# Antibody Fv variants against a FabA-like protein

Target, a FabA-like domain-containing protein from Gammaproteobacteria: MMTNIDPVWLEQNCVDGVNRFTLMIPEDLDYFNGHFNGAPVLPGVVQLQWAITQAQACYGMPESCARLEVVKFQQLQRPGQQLTLELEQLDESRVRFAFFCSEKRYSSGRVVFEPESA

Starting Fv: VH: QVQLVQSGAEVKKPGASVKVSCKASGYTFTRYYIHWVRQAPGQGLEWMGRIFPSTGATKYAPRLQDRVTMTRDTSTSTVYMELSSLRSEDTAVYYCARDRSPALDYWGQGTTVTVSS VL: DVVMTQSPLSLPVTLGQPASISCKSSQSLYMKGGINKLNWFQQRPGQSPRRLIYWASNRDSGVPDRFSGSGSGTDFTLKISRVEAEDVGVYYCMQDRELPWTFGQGTRLEIK

The two are predicted to dock like this:
């Protein structure tokens, strides 16, 4: 059972409706146990999980995700890396995300959440 | 620069309705929720509801759900709040404020609505 | 509804001295991802509210660094390290964790 699955959230700010969160990928995440010996890599689905969770916290999005749009994984992420997660709400159900460091983009896309019932 | 400019003061009798406007400028109108918050004289702040201008989707405070309606006109970048069946307890300053999280970063100047017999 | 309780409701302070305002919520405002959905607003006499602090501790652009926010879960504090004359007004906490959004009763800060 995985219990150590979260990044370390360091700093946050918001400029003109765009939220940015600095995070660190812990060396000891459970995702690395017994996998990727000698060259651990953060799975793409984990990046999505972190982006979805943070979007829910930022924007009050529902628990249910309806779909993903234009998701790209361009670079590998490794233990000990510091990254920035950028979030921008596009409408009442869609959030754009990007993980990057300096000019280098690691992943990006849009998450579409289920509309909330009244 | 971001501005939310509201319509002028209103005096109404009990049982009437009031419609307050909030005109946005200096940003992309359809990207931000507009919320309405009111403040009775000498009282604190009460959240009334919100609208998302691009779709017109709304959420209202349960206490007001039967009497409040929020609409928008994207061609004029304007949101409207209408409160019906007015009571003396509805006497307040009504504010619009924008939100794209974190919440309510810019507020309108307020519109005083007085309900008296 | 989440009930927000501020104390004190009236806060007379000598110029240049610190001030501290407490806000307690009836439910935790913590969201997974390290965010507490608690915000602080200032309303100067005759003016609209102005946001000071978002998500417990993040100071808005243009807000003097003498203002700071702290706390987590259900207990939050706004501090002013050195009160200035321009700080006179009413301070509100607000939760944005769940609808309907709710405010504290307000704390009136006055210079004595």
């Amino acid at each position: 059972m995985m219990t150590n699955i979260d990044p370390v959230w360091l700093e946050q700010n918001c400029v003109d409706g765009v939220n940015r969160f600095t995070l660190m990928i812990p060396e000891d995440l459970d995702y690395f146990n017994g996998h990727f010996n000698g060259a651990p890599v953060l799975p793409g689905v984990v990046q999505l999980q972190w982006a979805i969770t943070q979007a829910q916290a930022c924007y009050g999005m529902p628990e249910s995700c309806a779909r993903l749009e234009v998701v790209k994984f361009q670079q590998l992420q490794r233990p000990g890396q510091q990254l920035t997660l950028e979030l921008e709400q596009l409408d009442e159900s869609r959030v754009r995300f990007a993980f990057f460091c300096s000019e280098k983009r690691y992943s990006s896309g849009r998450v579409v959440f289920e509309p909330e019932s009244a | 620069q971001v501005q939310l400019v509201q319509s002028g003061a209103e005096v109404k009798k009990p049982g009437a309705s009031v419609k307050v406007s909030c005109k946005a400028s200096g940003y992309t109108f359809t990207r931000y929720y507009i919320h309405w918050v009111r403040q009775a004289p000498g009282q604190g702040l009460e959240w009334m509801g919100r609208i998302f201008p691009s779709t017109g989707a709304t959420k209202y405070a349960p206490r007001l759900q039967d009497r409040v309606t929020m609409t928008r006109d994207t061609s004029t970048s304007t949101v409207y709040m209408e409160l019906s069946s007015l009571r003396s307890e509805d006497t307040a300053v009504y504010y619009c404020a924008r939100d794209r999280s974190p919440a309510l970063d810019y507020w309108g100047q307020g519109t005083t609505v007085t309900v008296s017999s | 509804d989440v009930v927000m309780t501020q104390s004190p409701l009236s806060l007379p302070v000598t110029l240049g001295q610190p001030a501290s305002i407490s806000c307690k919520s009836s439910q935790s405002l913590y969201m997974k991802g390290g965010i507490n959905k608690l915000n602080w607003f200032q309303q100067r006499p005759g003016q609209s509210p102005r946001r000071l602090i978002y998500w417990a501790s993040n100071r808005d652009s243009g807000v003097p660094d003498r203002f700071s926010g702290s706390g987590s879960g259900t207990d939050f504090t706004l501090k002013i390290s050195r009160v200035e004359a321009e700080d006179v007004g009413v301070y509100y906490c607000m939760q944005d964790r769940e609808l309907p959004w709710t405010f504290g009763q307000g704390t009136r800060l006055e210079i004595k």

The site spans a helical stretch of the target from Thr53 to Tyr59, a strand-and-loop segment from Gln12 to Phe21, and a strand running from Glu88 into a loop at Glu92. Binder residues are labelled VH or VL, and numbering is sequential along each chain rather than following an antibody scheme.

All structures are computed, and each substitution's effect is inferred from how a predictive model rates the interface, not measured. Every variant is built on and compared with the incumbent, the best design so far.

## The VH loops and the target's strands

The first variant combines VH Phe52 to Trp, Gly56 to Ala, Arg100 to Lys and Ser101 to Gly, and it ranks better than the start. In CDR-H2, the larger Trp52 ring still lies against target Asp91 and Glu92 and now reaches Gln89, while VH position 56 makes no lasting contact in either form.

In CDR-H3, Lys100 preserves the salt bridge to target Glu88 and the hydrogen bond to the Gln89 backbone, with its packing shifted from Glu88 to Gly17 and Gln89. VH Gly101 keeps a backbone hydrogen bond to target Asn19 but gives up the serine's contacts with Cys58 and Tyr59. VH Tyr32 gains a hydrogen bond to the backbone of target Asp16. This variant alone cannot apportion the credit, and all four substitutions are carried forward.

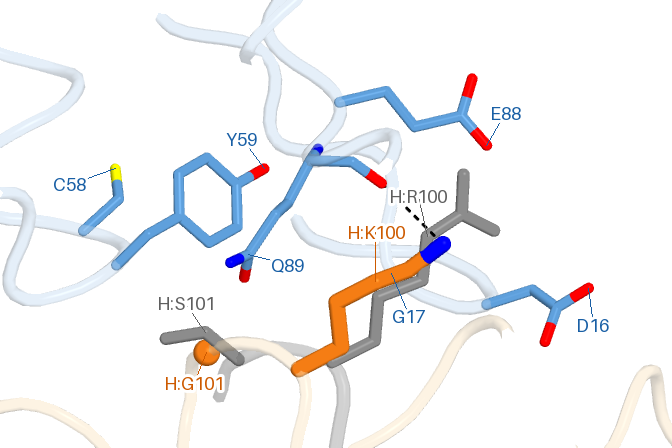
VH Arg100 to Lys and Ser101 to Gly, with old side chains in gray, new ones in orange, and target Asp16, Gly17, Cys58, Tyr59, Glu88 and Gln89 in blue. Each close-up shows one of several predicted models, with close polar atoms joined by dashes; the text counts only contacts that most of the models share.

VH Thr55 to Asn, in CDR-H2, is predicted to be neutral. Threonine both rests against target Glu92 and hydrogen bonds to it, whereas asparagine keeps only the bond. Either small polar side chain seems adequate, and the incumbent keeps Thr55.

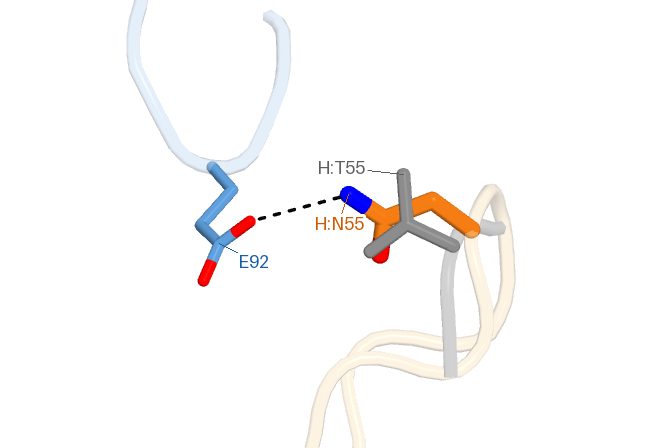
VH Thr55 to Asn beside target Glu92.

The next variant combines VH Trp52 to Phe, Lys100 to Arg and Gly101 to Pro with VL Tyr30 to Phe, and it ranks worse. VH Phe52 no longer reaches target Gln89. VH Arg100 lies against target Asp16 and Gly17, without the bonds to Glu88 and Gln89. VH Pro101 touches target Tyr59 but loses the backbone bond to Asn19, possibly because proline lacks an amide hydrogen and restricts the loop's shape.

Elsewhere, VH Tyr32 loses its bond to target Asp16, and VL Ile35 gains contact with target Cys58. Neither ring at VL position 30 steadily engages the target. No single substitution can be blamed from this result, and none is kept.

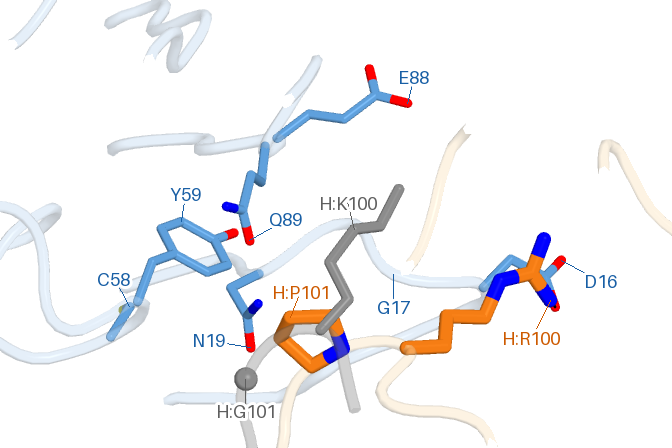
VH Lys100 to Arg and Gly101 to Pro among target Asp16, Gly17, Asn19, Cys58, Tyr59, Glu88 and Gln89.

## The helix end and CDR-H3

With VL Lys37 to Leu, in CDR-L1, predicted affinity falls sharply. The lysine donates hydrogen bonds to the backbone of target Ala57 and Cys58, near the end of a helix, where exposed carbonyls suit a positive amine. Leucine cannot make these bonds, which plausibly explains the drop, although the variant cannot be placed reliably on the target. VL Lys37 stays.

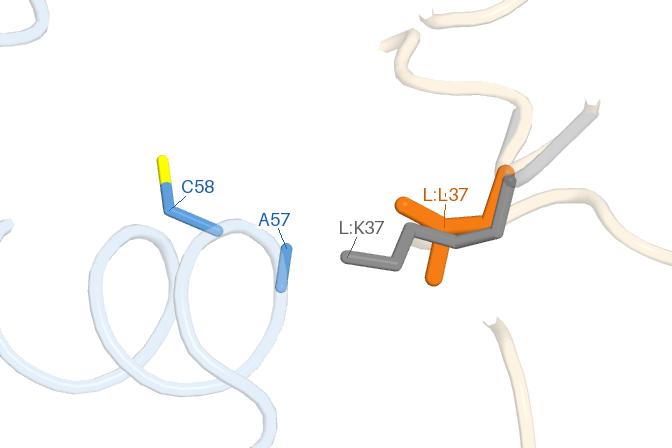
VL Lys37 to Leu, with the variant laid onto the incumbent's pose beside target Ala57 and Cys58.

VH Lys100 to Arg, made alone, ranks about level with the incumbent. Arginine retains the salt bridge to target Glu88, the bond to the Gln89 backbone and the packing against Gly17 and Gln89. Either long cation appears to serve, so arginine by itself does not explain why those bonds vanish in the Pro101-containing variant. VH Lys100 is retained.

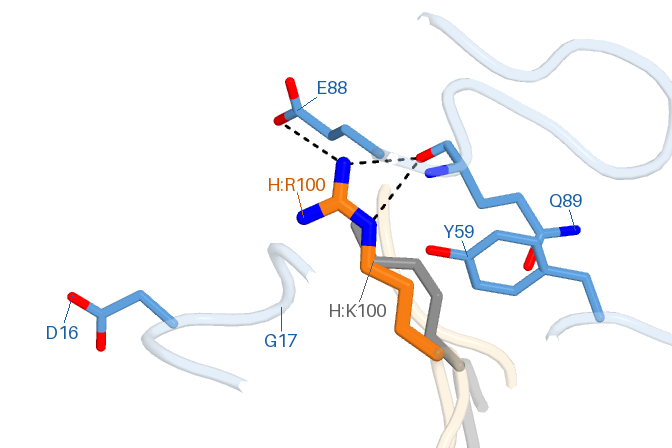
VH Lys100 to Arg with target Asp16, Gly17, Tyr59, Glu88 and Gln89.

VH Gly101 to Ser leaves predicted affinity essentially unchanged. Serine keeps the backbone bond to target Asn19, adds a bond to the Cys58 backbone and leans on Tyr59. VL Gly34, Ile35 and Trp55 gain contacts with target Gln12, Cys58 and Phe21, respectively, while VL Tyr54 loses its packing against target Cys14. The added contacts bring no net benefit, suggesting that the shared backbone bond matters more than the side chain. VH Gly101 stays.

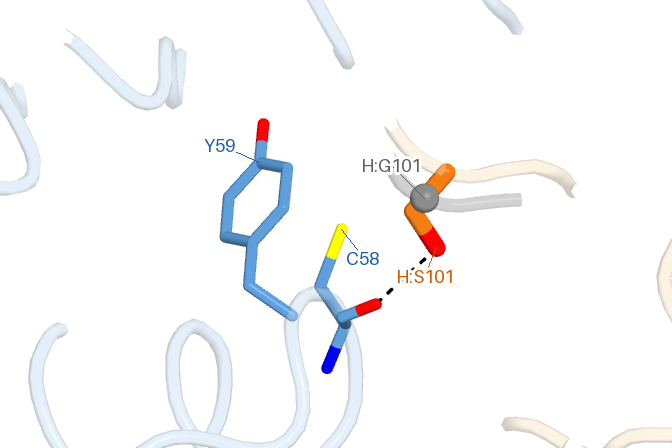
VH Gly101 to Ser beside target Cys58 and Tyr59.

## CDR-H1, CDR-H2 and the acidic strand

VH Arg31 to Leu, in CDR-H1, is predicted to be neutral. The salt bridge to target Glu88 disappears, and leucine only grazes target Leu90. That bridge seems dispensable, perhaps because VH Lys100 also pairs with the same glutamate. The substitution is not adopted.

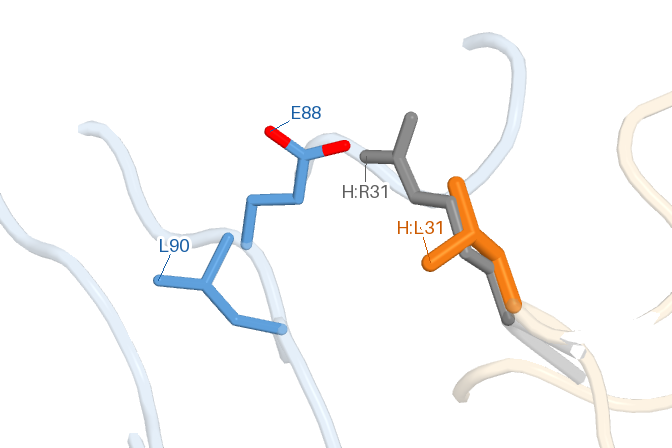
VH Arg31 to Leu near target Glu88 and Leu90.

A variant carrying VH Trp52 to Lys, Thr55 to Lys and Arg98 to Tyr, plus VL Lys32 to Gln, is predicted to bind worse. VH Lys52 touches target Glu92 and bonds to its backbone, but lacks the ring's contacts with Gln89 and Asp91. VH Lys55 lies against target Pro115 instead of Glu92. VH Tyr98 loses the arginine's faint contact with target Asp16, while VL Gln32 still meets target Thr53.

VH Tyr33 gains a hydrogen bond to target Glu116, but VH Lys100 loses its bonds to target Glu88 and Gln89, as does VH Tyr32 with target Asp16. Neither new lysine forms a salt bridge despite the acidic surroundings. The individual effects cannot be separated, and the incumbent stands.

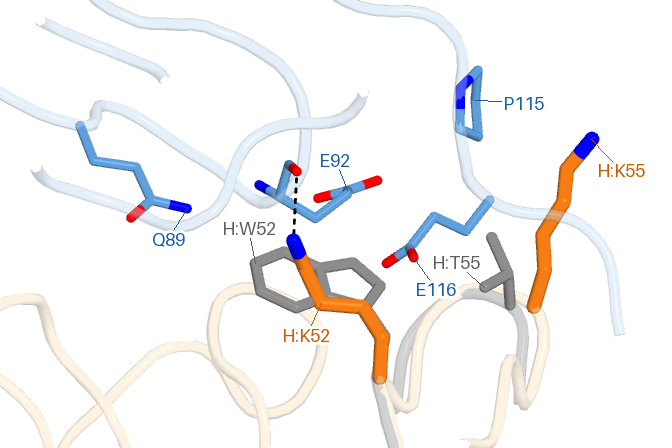
VH Trp52 to Lys and Thr55 to Lys, with the old binder laid onto the new pose near target Gln89, Glu92, Pro115 and Glu116.

VH Trp52 to Phe, on its own, ranks lower. Tryptophan spans target Gln89, Asp91 and Glu92, whereas phenylalanine covers only Asp91. VL Tyr54 also loses its packing against target Cys14. The broader ring probably fits this stretch better, since even polar residues offer carbon surface to pack against. This supports a role for VH Trp52 in the first variant's gain, and it is kept.

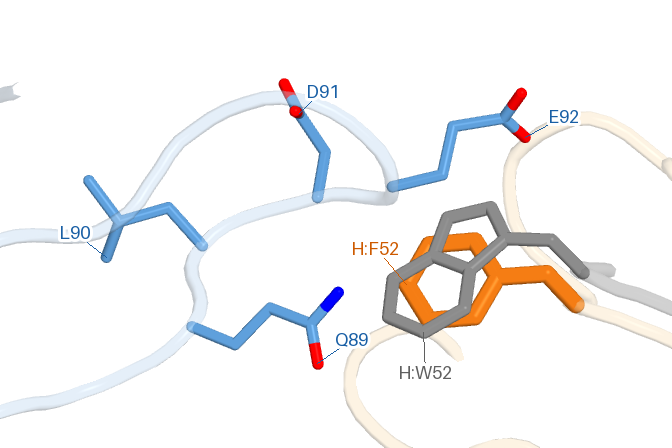
VH Trp52 to Phe with target Gln89, Leu90, Asp91 and Glu92.

## Around target Gln12 and Cys14

VH Pro102 to Asn, in CDR-H3, is predicted to be strongly deleterious. The proline ring sits against target Cys14, while the variant has no well-defined binding position. A flexible, polar asparagine may sacrifice both a nonpolar contact and the loop shape that presents VH Lys100 and Gly101. The proline stays.

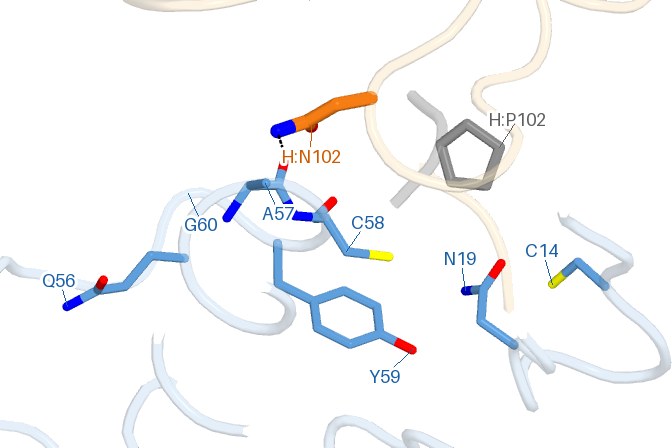
VH Pro102 to Asn with target Cys14, Asn19 and Gln56 through Gly60.

VL Asn58 to Leu, in CDR-L2, ranks far worse. The asparagine hydrogen bonds to target Gln12, which the similarly sized but nonpolar leucine side chain cannot do. Losing that pairing is a possible cause, though the modelled complex is too uncertain to reveal new contacts. VL Asn58 is retained.

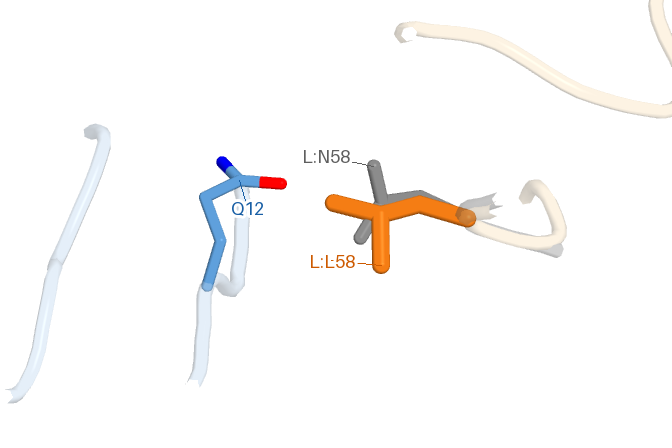
VL Asn58 to Leu, with the variant laid onto the incumbent's pose beside target Gln12.

## Loop positions bordering the site

With VH Pro53 to Val, in CDR-H2, predicted affinity rises. Neither residue makes steady contact with the target, so direct contacts do not explain the gain. Nearby VH Ala57 now rests on target Glu92, while VL Tyr54 loses its packing against target Cys14. Removing the proline may let the loop settle differently around VH Trp52. This variant becomes the incumbent.

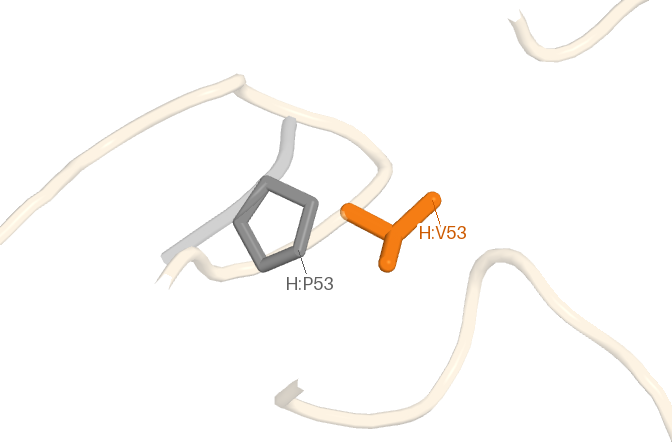
VH Pro53 to Val, with no target residue close enough to be drawn.

VH Asp99 to Gly, in CDR-H3, ranks higher. Neither residue engages the target, but the surroundings change. VH Arg98 forms a salt bridge with target Asp16, VH Tyr32 packs against that same aspartate, and VH Tyr33 hydrogen bonds to target Gln89. VL Lys32 loses a salt bridge to target Asp6. Removing a negative charge may free VH Arg98 to pair with the target, or glycine may relax the loop. The substitution is carried forward.

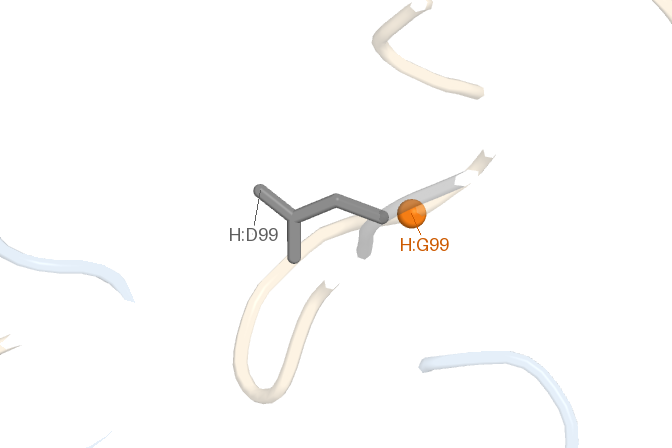
VH Asp99 to Gly, with no target residue near enough to appear.

VL Tyr30 to Phe, in CDR-L1, ranks about the same. Neither ring has a persistent target contact, so the hydroxyl appears to matter little. A salt bridge appears between VH Lys59 and target Glu116 without lifting the ranking, and VL Tyr30 stays.

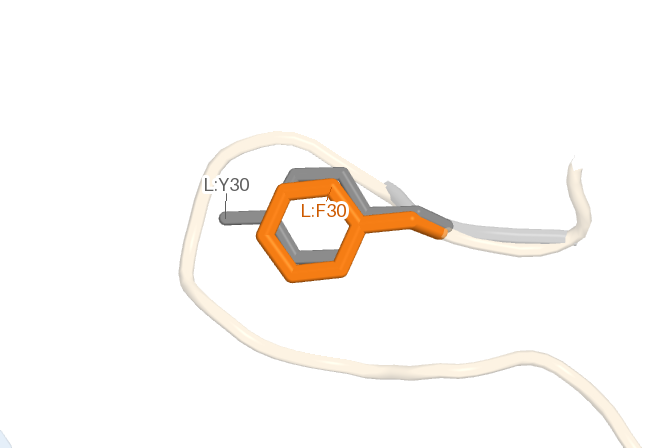
VL Tyr30 to Phe, with no target residue within drawing range.

VH Ala57 to Val, in CDR-H2, is predicted to bind about as well as the incumbent. Both side chains rest against target Glu92, and valine's extra bulk finds no new partner. The alanine is kept.

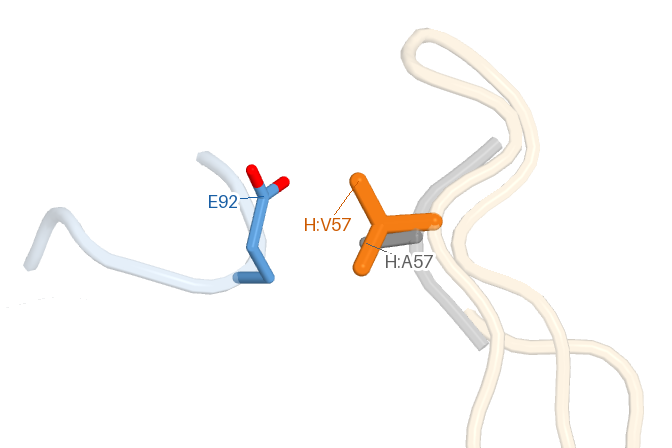
VH Ala57 to Val beside target Glu92.

## The whole interface

The best design overall is the incumbent established by VH Asp99 to Gly, and it is predicted to bind far better than the start. It carries VH Phe52 to Trp, Pro53 to Val, Gly56 to Ala, Asp99 to Gly, Arg100 to Lys and Ser101 to Gly, with VL unchanged. Its interface is modelled with confidence, although like charges remain close together: VH Arg31 near target Arg96, and VH Asp105 near target Asp16.

Final Fv: VH: QVQLVQSGAEVKKPGASVKVSCKASGYTFTRYYIHWVRQAPGQGLEWMGRIWVSTAATKYAPRLQDRVTMTRDTSTSTVYMELSSLRSEDTAVYYCARGKGPALDYWGQGTTVTVSS VL: DVVMTQSPLSLPVTLGQPASISCKSSQSLYMKGGINKLNWFQQRPGQSPRRLIYWASNRDSGVPDRFSGSGSGTDFTLKISRVEAEDVGVYYCMQDRELPWTFGQGTRLEIK

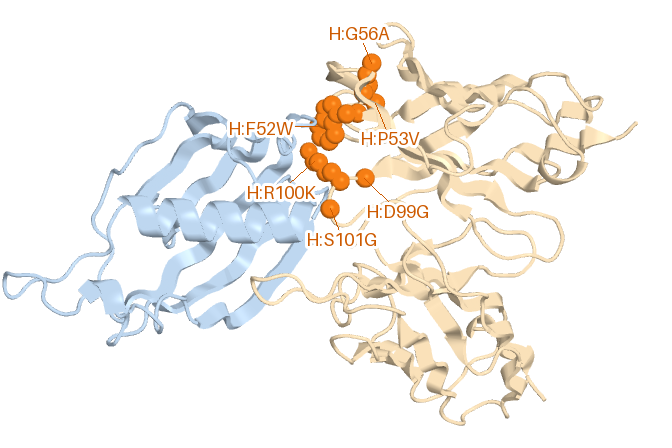
The whole final complex, with the target in pale blue, the binder in pale orange and the side chains that differ from the start as orange spheres.

The predictions most strongly favor keeping VL Lys37 as a hydrogen bond donor to the target's helix end, VH Pro102 as a compact ring against target Cys14, and a polar asparagine at VL position 58. Each conclusion rests on a single replacement, and the asparagine's bond to target Gln12 is not among the final design's contacts, so its role is less clear.

Along target Glu88 to Glu92, they favor a broad aromatic ring at VH position 52 and are equally content with lysine or arginine at VH position 100. Glycine or serine at VH position 101 preserves the backbone bond to target Asn19. Valine at VH position 53 and glycine at VH position 99 help without steady contacts of their own, probably by positioning their neighbors. VH positions 31, 55 and 57 and VL position 30 tolerate the single substitutions tried.

The predictions disfavor leucine in place of VL Lys37 or Asn58, asparagine in place of VH Pro102, and a smaller ring at VH position 52. Proline at VH position 101 and lysines at VH positions 52 and 55 also warrant caution, though they appear only in combined variants.